Student: What is the target here, and what kind of binder is set against it?

Tutor: The target is an Activator of Hsp90 ATPase homolog 1-like protein from Bacteroidota, possibly one domain of it. The binder is a nanobody, a single antibody domain. Every structure and every gain or loss we discuss is a computer estimate; none has been measured.

Student: Then here are the two starting sequences, each numbered sequentially from its first residue, the nanobody included.

Target: MADIKKKVIVDTDSEKTFRVFLQDLGNWWPKAYTWSQDQLVALKVNPIVNGFFTEIGPYGFQSDWGRITKIDDNSITFYWQIGPSRAPEPNPERASEVEISFNNENGYTKILLEHRNFSKHGTEGDTYEEMMASSEGWDYILATFVEYLLTKAP

Starting binder: QVQLQESGGGLVQAGGSLRLSCAASGRGVSELPMGWFRQAPGKEREFVAAIRSNGDNTKYVDSVKGRFTISRDNSKNTVYLEMNSLKPEDTAVYYCGAPVVEDEDGDFGFRYVYWGQGTQVTVSS

Predicted structure:
Amino acid sequence: MADIKKKVIVDTDSEKTFRVFLQDLGNWWPKAYTWSQDQLVALKVNPIVNGFFTEIGPYGFQSDWGRITKIDDNSITFYWQIGPSRAPEPNPERASEVEISFNNENGYTKILLEHRNFSKHGTEGDTYEEMMASSEGWDYILATFVEYLLTKAP
Amino acid sequence: QVQLQESGGGLVQAGGSLRLSCAASGRGVSELPMGWFRQAPGKEREFVAAIRSNGDNTKYVDSVKGRFTISRDNSKNTVYLEMNSLKPEDTAVYYCGAPVVEDEDGDFGFRYVYWGQGTQVTVSS
Repeated sequence: MADIKKKVIVDTDSEKTFRVFLQDLGNWWPKAYTWSQDQLVALKVNPIVNGFFTEIGPYGFQSDWGRITKIDDNSITFYWQIGPSRAPEPNPERASEVEISFNNENGYTKILLEHRNFSKHGTEGDTYEEMMASSEGWDYILATFVEYLLTKAP
Repeated sequence: QVQLQESGGGLVQAGGSLRLSCAASGRGVSELPMGWFRQAPGKEREFVAAIRSNGDNTKYVDSVKGRFTISRDNSKNTVYLEMNSLKPEDTAVYYCGAPVVEDEDGDFGFRYVYWGQGTQVTVSS
């Protein structure tokens, strides 16, 4: 229904914040929010247009979370190709879209996340949006990132 | 690094008033929503009040509505809890907290990450 719009404030410069977000994805993303869970091997990002977010798990498991449609010095936009049943969604016409920007604010970072087009996931799109908007969705994921970033040296 | 520090607690007679302050430090703290919580002995920490970063949106637990007012002064990076008509059941350690994530137009169901050390409020009969 409505788009998800989240704001995060981080007392770390925007270039570092964006770099840690992408390069350390497998270190900070909650393992319970992956297909591989405790057996997760890596989460990789190929940070170019048409690159992928890819989960690597046990026994050669490899599956993409989504394809990058736009990336620049401070933002990334990608298809969210994980359907409401948590199955991979290879058709981008049936995927929602996530945009994340890392905006410099006098030496600290304002992260803006927008997750839109949930109707593309079909009849369960509204319920999926409600779950991702809840305290157990993006709020939890982003809080985990901030807690991870706090463990890094300044 | 965001740090929160409460002050203003103390001993007061029932019907009295106290004003709690939560001083926040760290870059960007004026853009964070803030909340007050309390924890009585033997009980879990409970929500009291919250205020969004713009200062215009507030929420209160029903038991304090009309008696407590949350406010903020972003020039001082400080959030206040004005407590009037205090009752013995308001006795608790009061904590301020801040989430890291804010919905643009969402509810007040924040996930709080930053916490202060707490300030004791004791209301005698």

Which part of the target does the binder face?

Tutor: Mostly a strand, K5 to V10, and a helix, D139 to L150. The strand offers three lysines, then greasy V8 and I9. The helix offers greasy A143, V146 and L150, with acidic D139 and E147 among them. D11, Y108, S135 and E136 lie around these. In the starting model, binder E102 and E104 pair with K7 and K5 through both backbone and charge, V100 and V101 cover greasy ground, and R27 reaches D11.

Student: Trial 1 is D107S, in the long third loop, CDR3. What does D107 touch?

Tutor: Nothing on the target. Even so, the substitution ranks higher, and it becomes the best design so far. S107 touches nothing either, but elsewhere binder S53 now hydrogen-bonds to K7, and the backbones of V100 and I9 pair. A likely reason is that the loop, already rich in acids, carries one negative charge fewer.

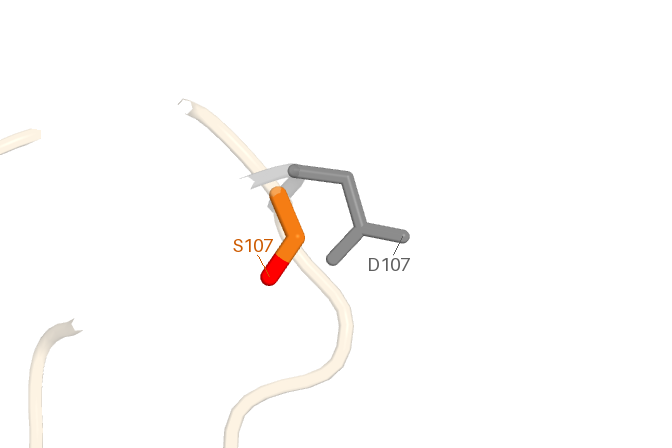
Close-up of D107S, with the old side chain in gray and the new one in orange; no target residue, which would be blue, is close enough to be drawn. These views use one predicted model apiece and draw its polar contacts as dashes; the description keeps to bonds found in a majority of the models.

Student: Trial 2 is R27L, in CDR1. R27 has a salt bridge with D11, a hydrogen bond to the backbone of G107, and contact with Y108. What does leucine do?

Tutor: It is expected to reduce affinity, so R27 stays. L27 still lies against D11 and Y108, but the salt bridge and the hydrogen bonds are gone, as is the backbone pairing of V100 with I9. The probable reason is charge: leucine has none to offer an aspartate.

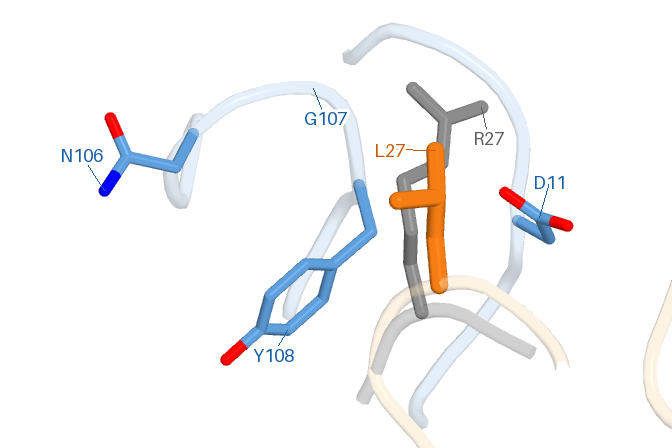
Close-up of R27L near target residues D11, N106, G107 and Y108.

Student: Trial 3 is V100I, in CDR3. V100 sits against A143 and V146 on the helix, and its backbone pairs with I9. Does one more carbon matter?

Tutor: By the model, the isoleucine version is less likely to bind, and V100 is kept. I100 touches the same two helix residues, but the pairing with I9 disappears and binder Y114 loses L150. The contacts show what is lost without showing why so small a change would cost it.

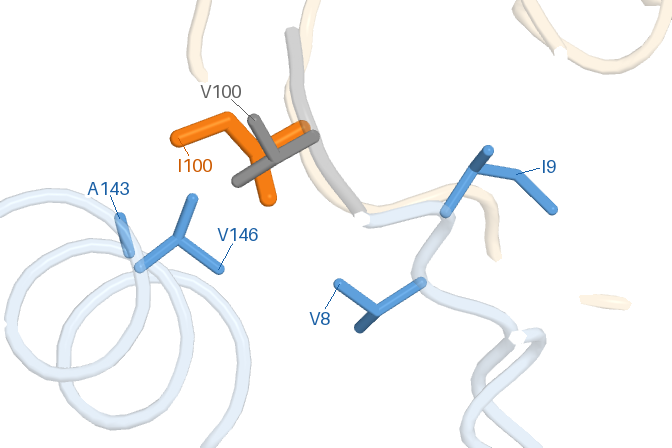
Close-up of V100I near target residues V8, I9, A143 and V146.

Student: Trial 4 is V100Y+R111I. R111 hydrogen-bonds to the backbone of S135 and lies along D139 and Y140. How does the pair fare?

Tutor: It ranks far lower, so neither substitution is carried forward. The model finds no placement it trusts, so there are no new contacts to read. Isoleucine cannot replace arginine's charge or hydrogen bonds, which may contribute, but the two substitutions cannot be separated here.

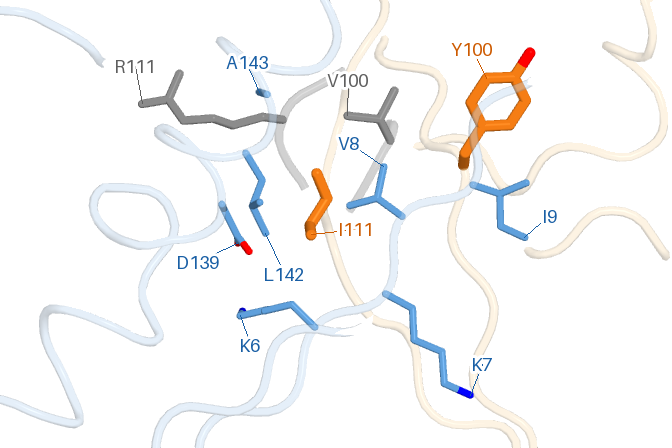
Close-up of V100Y+R111I near target residues K6, K7, V8, I9, D139, L142 and A143.

Student: Trial 5 is E31L+G109N. What do the old residues do?

Tutor: E31, in CDR1, forms salt bridges with K7 and K110, hydrogen-bonds to Y108 and touches I9, but it also sits near E105, another negative charge. G109, in CDR3, only grazes S135 and D139.

Student: And with both replaced?

Tutor: The double substitution is superior by the score and becomes the best design so far. L31 rests on I9 and Y108, while N109 just brushes D139. R27 shifts, giving up some bonds near D11 for new ones to T12 and the backbone of L150. Leucine probably suits greasy I9 and ends the repulsion with E105, though N109 may share the credit.

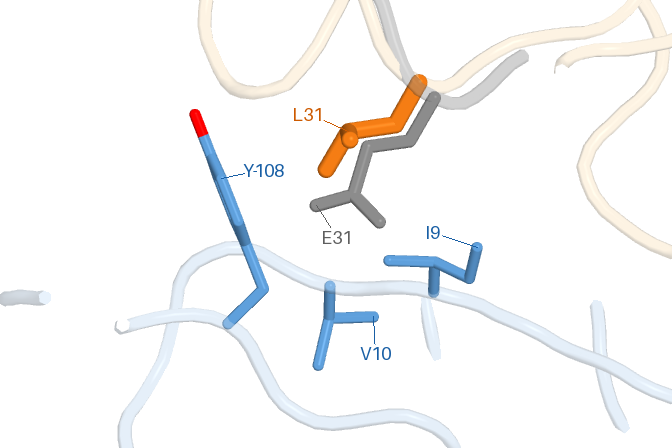
Close-up of E31L near target residues I9, V10 and Y108, with the old binder laid onto the new pose.

Student: Trial 6 is R52S+V100Y. R52, in CDR2, lies near K7, positive beside positive, and V100 still covers A143 and V146. What happens?

Tutor: By the model, this version is much less likely to bind, and it is dropped. S52 touches nothing on the target. Y100 reaches A143, V146 and also E147, yet R27 loses its hydrogen bonds to the backbones of L150 and K152. The wider reach of Y100 makes the size of the drop hard to explain from contacts.

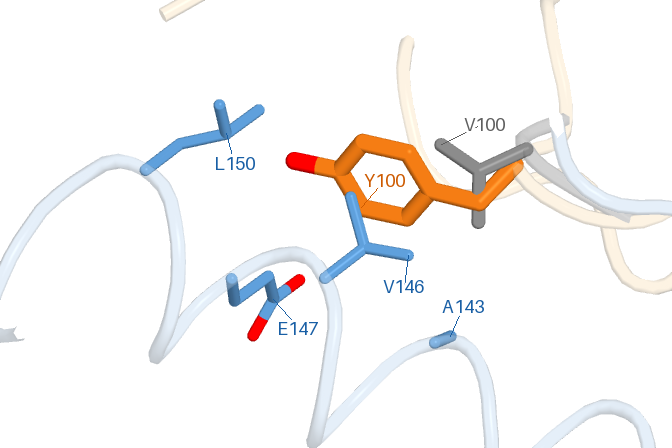
Close-up of V100Y near target residues A143, V146, E147 and L150.

Student: Trial 7 is G28I+V100Y. G28, in CDR1, just grazes D11. Does a greasy side chain there change the picture?

Tutor: The pair ranks far lower, and the best design so far is unchanged. I28 does find neighbors, namely I9, V10, D11 and Y108, and Y100 again covers A143, V146 and E147. R27 loses T12 and L150. Both new side chains gain contact, so the contacts alone do not account for the result.

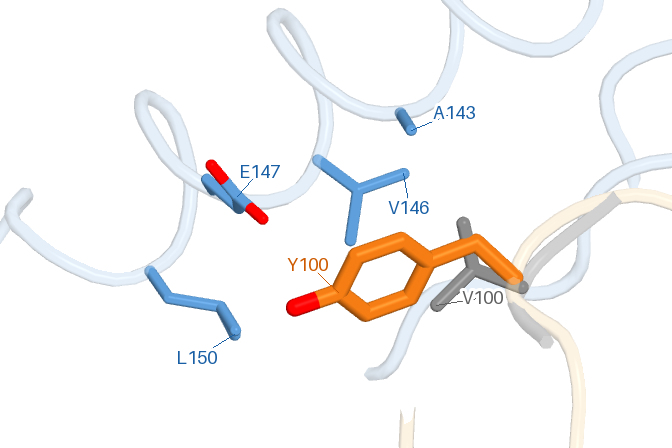
Close-up of V100Y, from the trial that pairs it with G28I, near target residues A143, V146, E147 and L150.

Student: Trial 8 is V100K+R111Q. R111 now has a salt bridge with E136 as well as its hold on S135, D139 and Y140. Could a lysine at 100 use E147?

Tutor: It does, forming a salt bridge there, but the design is expected to have greatly reduced affinity and is not kept. K100 gives up V146, and Q111 keeps only S135. One plausible reason is that a neutral glutamine cannot hold E136 as arginine does; the share due to K100 is unknown.

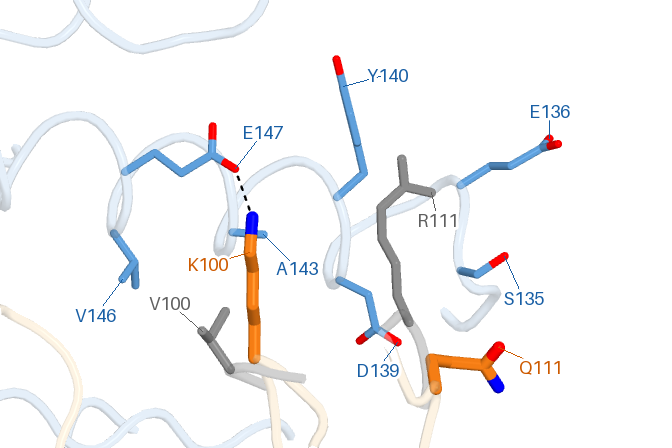
Close-up of V100K+R111Q near target residues S135, E136, D139, Y140, A143, V146 and E147.

Student: Trial 9 is L31Y+S53R+V101A. L31 covers I9 and Y108, S53 grazes K7, and V101 fills a spot among K6, V8, D139 and L142. What is the verdict?

Tutor: Strongly inferior by the score, so all three are left behind. Y31 keeps its neighbors. R53 touches I9 but brings its positive charge close to K7, and A101 makes only thin contact where V101 was snug. Repulsion at K7 and the smaller alanine are both reasonable suspects, and the trial cannot divide the blame.

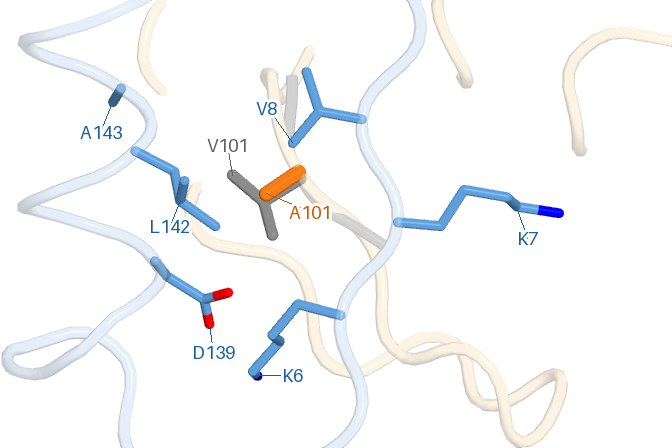
Close-up of V101A near target residues K6, K7, V8, D139, L142 and A143.

Student: Trial 10 is G28I+V100Y+V113G. That is trial 7 plus one substitution, on the same parent. What does V113 do?

Tutor: It sits in CDR3 and only grazes A143. With glycine there, the triple substitution ranks higher and becomes the best design so far. I28 and Y100 make the contacts seen in trial 7, and Y100 adds a hydrogen bond to E147. N109 now bonds to D139, R111 to S135, and Y112 to the backbone of S135.

Student: So V113G makes the difference?

Tutor: In this company, yes, since it is all that separates the two trials. R27 loses T12 and L150 in both, so that loss cannot be decisive. Glycine is small and flexible, which may let the loop accommodate Y100.

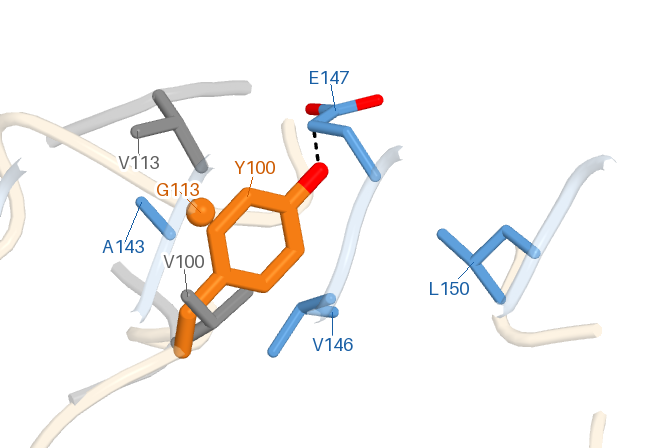
Close-up of V100Y+V113G near target residues A143, V146, E147 and L150.

Student: Trial 11 is R52S+N57R, both in CDR2. Does either old residue touch the target now?

Tutor: Neither does, and neither replacement does. Still, the pair is more likely to bind, by the model, and is carried forward as the best design so far. Binder L32 gains contact with I9 and R111 with S135, while D103 draws back a little from K6. Nothing in the contacts says why, or which substitution matters.

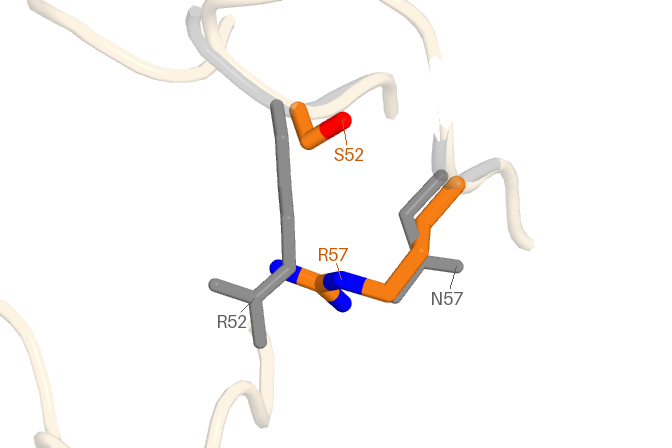
Close-up of R52S+N57R, with no target residue close enough to be drawn.

Student: Trial 12 is E102N+E104Q+Y112F. E102 and E104 pair with K7 and K5 along the backbone, E102 adds a salt bridge, and Y112 touches S135, D139, Y140 and A143. What if all three change?

Tutor: The design falls far down the ranking and is rejected. The binder moves to a different pose, and none of the three new residues touches the target. Losing two negative charges opposite a row of lysines is a likely cause, though the part played by F112 cannot be separated.

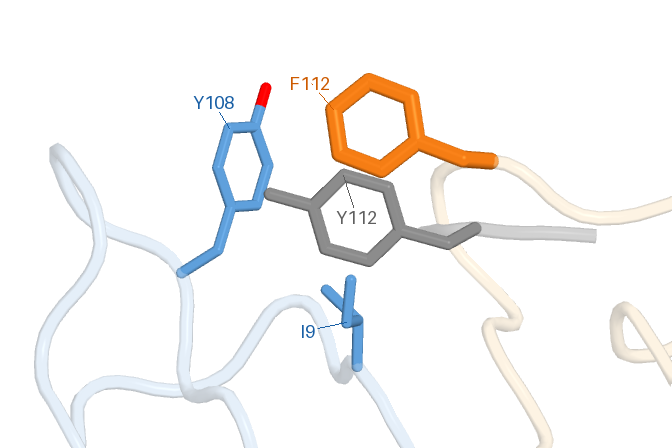
Close-up of Y112F near target residues I9 and Y108, with the old binder laid onto the new pose.

Student: Trial 13 is D103N+N109G. D103 has a salt bridge with K6 but sits near D139, negative beside negative. N109 hydrogen-bonds to D139. Does easing that repulsion pay?

Tutor: Not on balance: the pair is expected to reduce affinity, and the parent stands. N103 still hydrogen-bonds to K6, but G109 touches nothing, and Y112 loses its bond to S135. R111 does gain one to the backbone of S135. Probably a neutral asparagine holds lysine less firmly than aspartate does, with the loss of N109 a possible second cost.

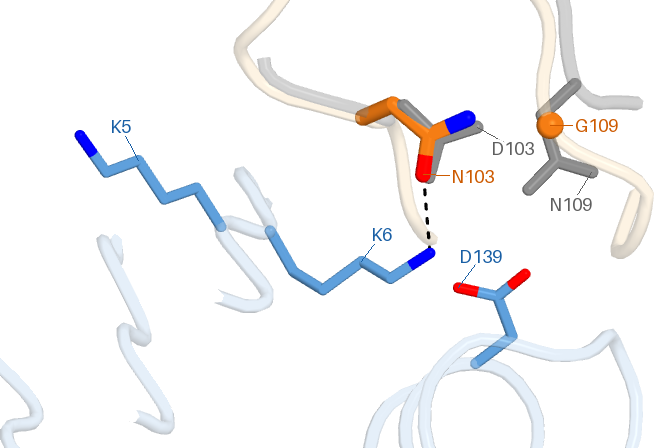
Close-up of D103N+N109G near target residues K5, K6 and D139.

Student: Trial 14 is Y100R+V101L. Y100 covers A143, V146, E147 and L150, and V101 keeps its spot by K6, V8, D139 and L142. What comes of it?

Tutor: A much lower rank, so both old residues remain. The model cannot settle on a trustworthy placement, which leaves no contacts to explain the fall or to say which substitution is worse.

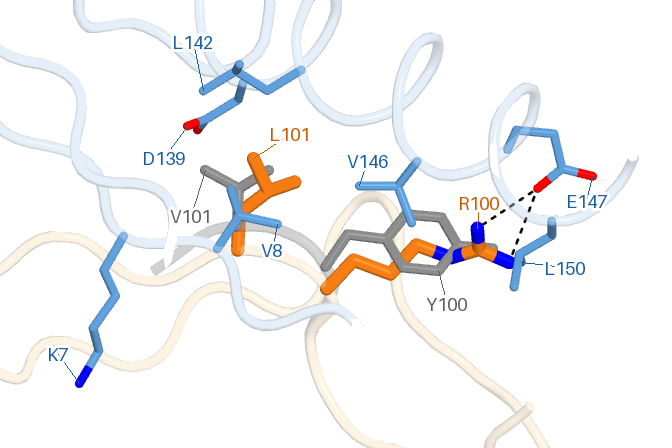
Close-up of Y100R+V101L near target residues K7, V8, D139, L142, V146, E147 and L150.

Student: Trial 15 is I28L, alone. I28 touches I9, V10, D11 and Y108. Are the two side chains interchangeable?

Tutor: Not by the score, which puts leucine lower, so I28 stays. L28 meets the same four residues. The two are equal in size and greasiness, so the difference may lie in shape, though the contacts do not show it.

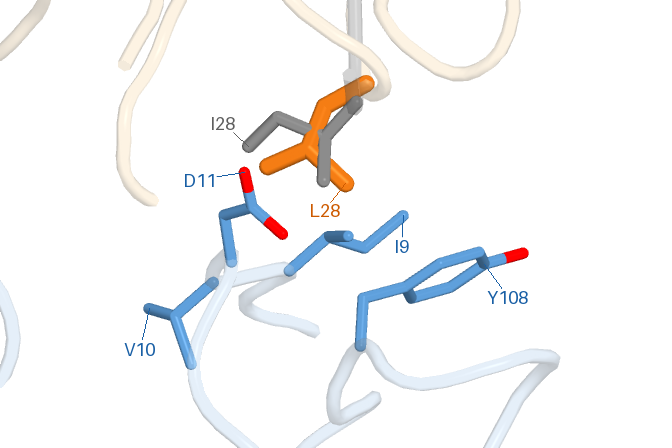
Close-up of I28L near target residues I9, V10, D11 and Y108.

Student: Trial 16 is L31V+E102D. L31 rests on I9 and Y108, and E102 holds K7 by backbone and side chain. Do slightly shorter versions serve?

Tutor: This version is less likely to bind, by the model, and is not adopted. V31 keeps both neighbors. D102 keeps the backbone pairing but loses the salt bridge with K7, probably because aspartate is one carbon shorter. The cost of V31 itself stays unknown.

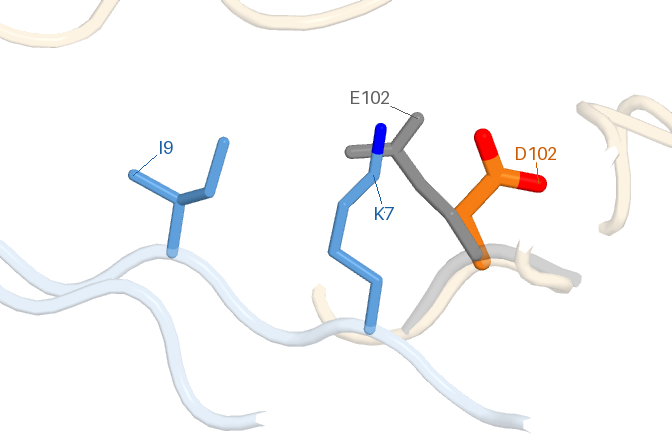
Close-up of E102D near target residues K7 and I9.

Student: Which design is best overall, then?

Tutor: The one from trial 11, which is predicted to rank far above the start. It carries G28I+E31L+R52S+N57R+V100Y+D107S+G109N+V113G.

Best design: QVQLQESGGGLVQAGGSLRLSCAASGRIVSLLPMGWFRQAPGKEREFVAAISSNGDRTKYVDSVKGRFTISRDNSKNTVYLEMNSLKPEDTAVYYCGAPYVEDEDGSFNFRYGYWGQGTQVTVSS

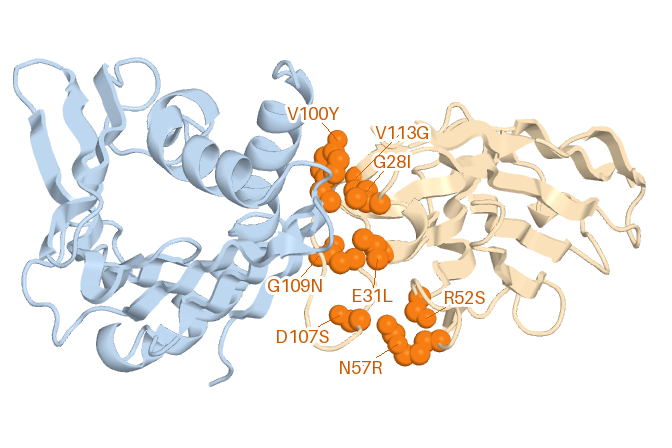
The whole final complex, with the target in pale blue, the binder in pale orange, and the side chains that differ from the start as orange spheres.

Student: What does this target want from a binder?

Tutor: The predictions favor acids opposite the lysines: E102 at K7, D103 at K6, E104 at K5. Neutral or shorter stand-ins all rank lower, though always alongside other substitutions. They also favor R27 facing D11, where leucine alone does worse, and R111 near S135 and E136, where isoleucine and glutamine appear only in losing pairs.

Student: And the greasy ground?

Tutor: Around I9 and Y108, I28 and L31 are favored; leucine at 28 is worse on its own, while the alternatives at 31 were never tested alone. V101 suits the spot by V8 and L142, with alanine and leucine both in losing combinations. On the helix, Y100 is favored only together with G113. Without that glycine, it sits in three losing designs. N109 and Y112 add polar links to D139 and S135, with their separate worth unproven.

Student: What should I avoid?

Tutor: Be wary of adding positive charge near the lysines, or removing it near D11 and E136. Don't judge by contacts alone, either: S107 touches nothing yet helps by itself, and Y100 gains contacts in designs that rank far lower.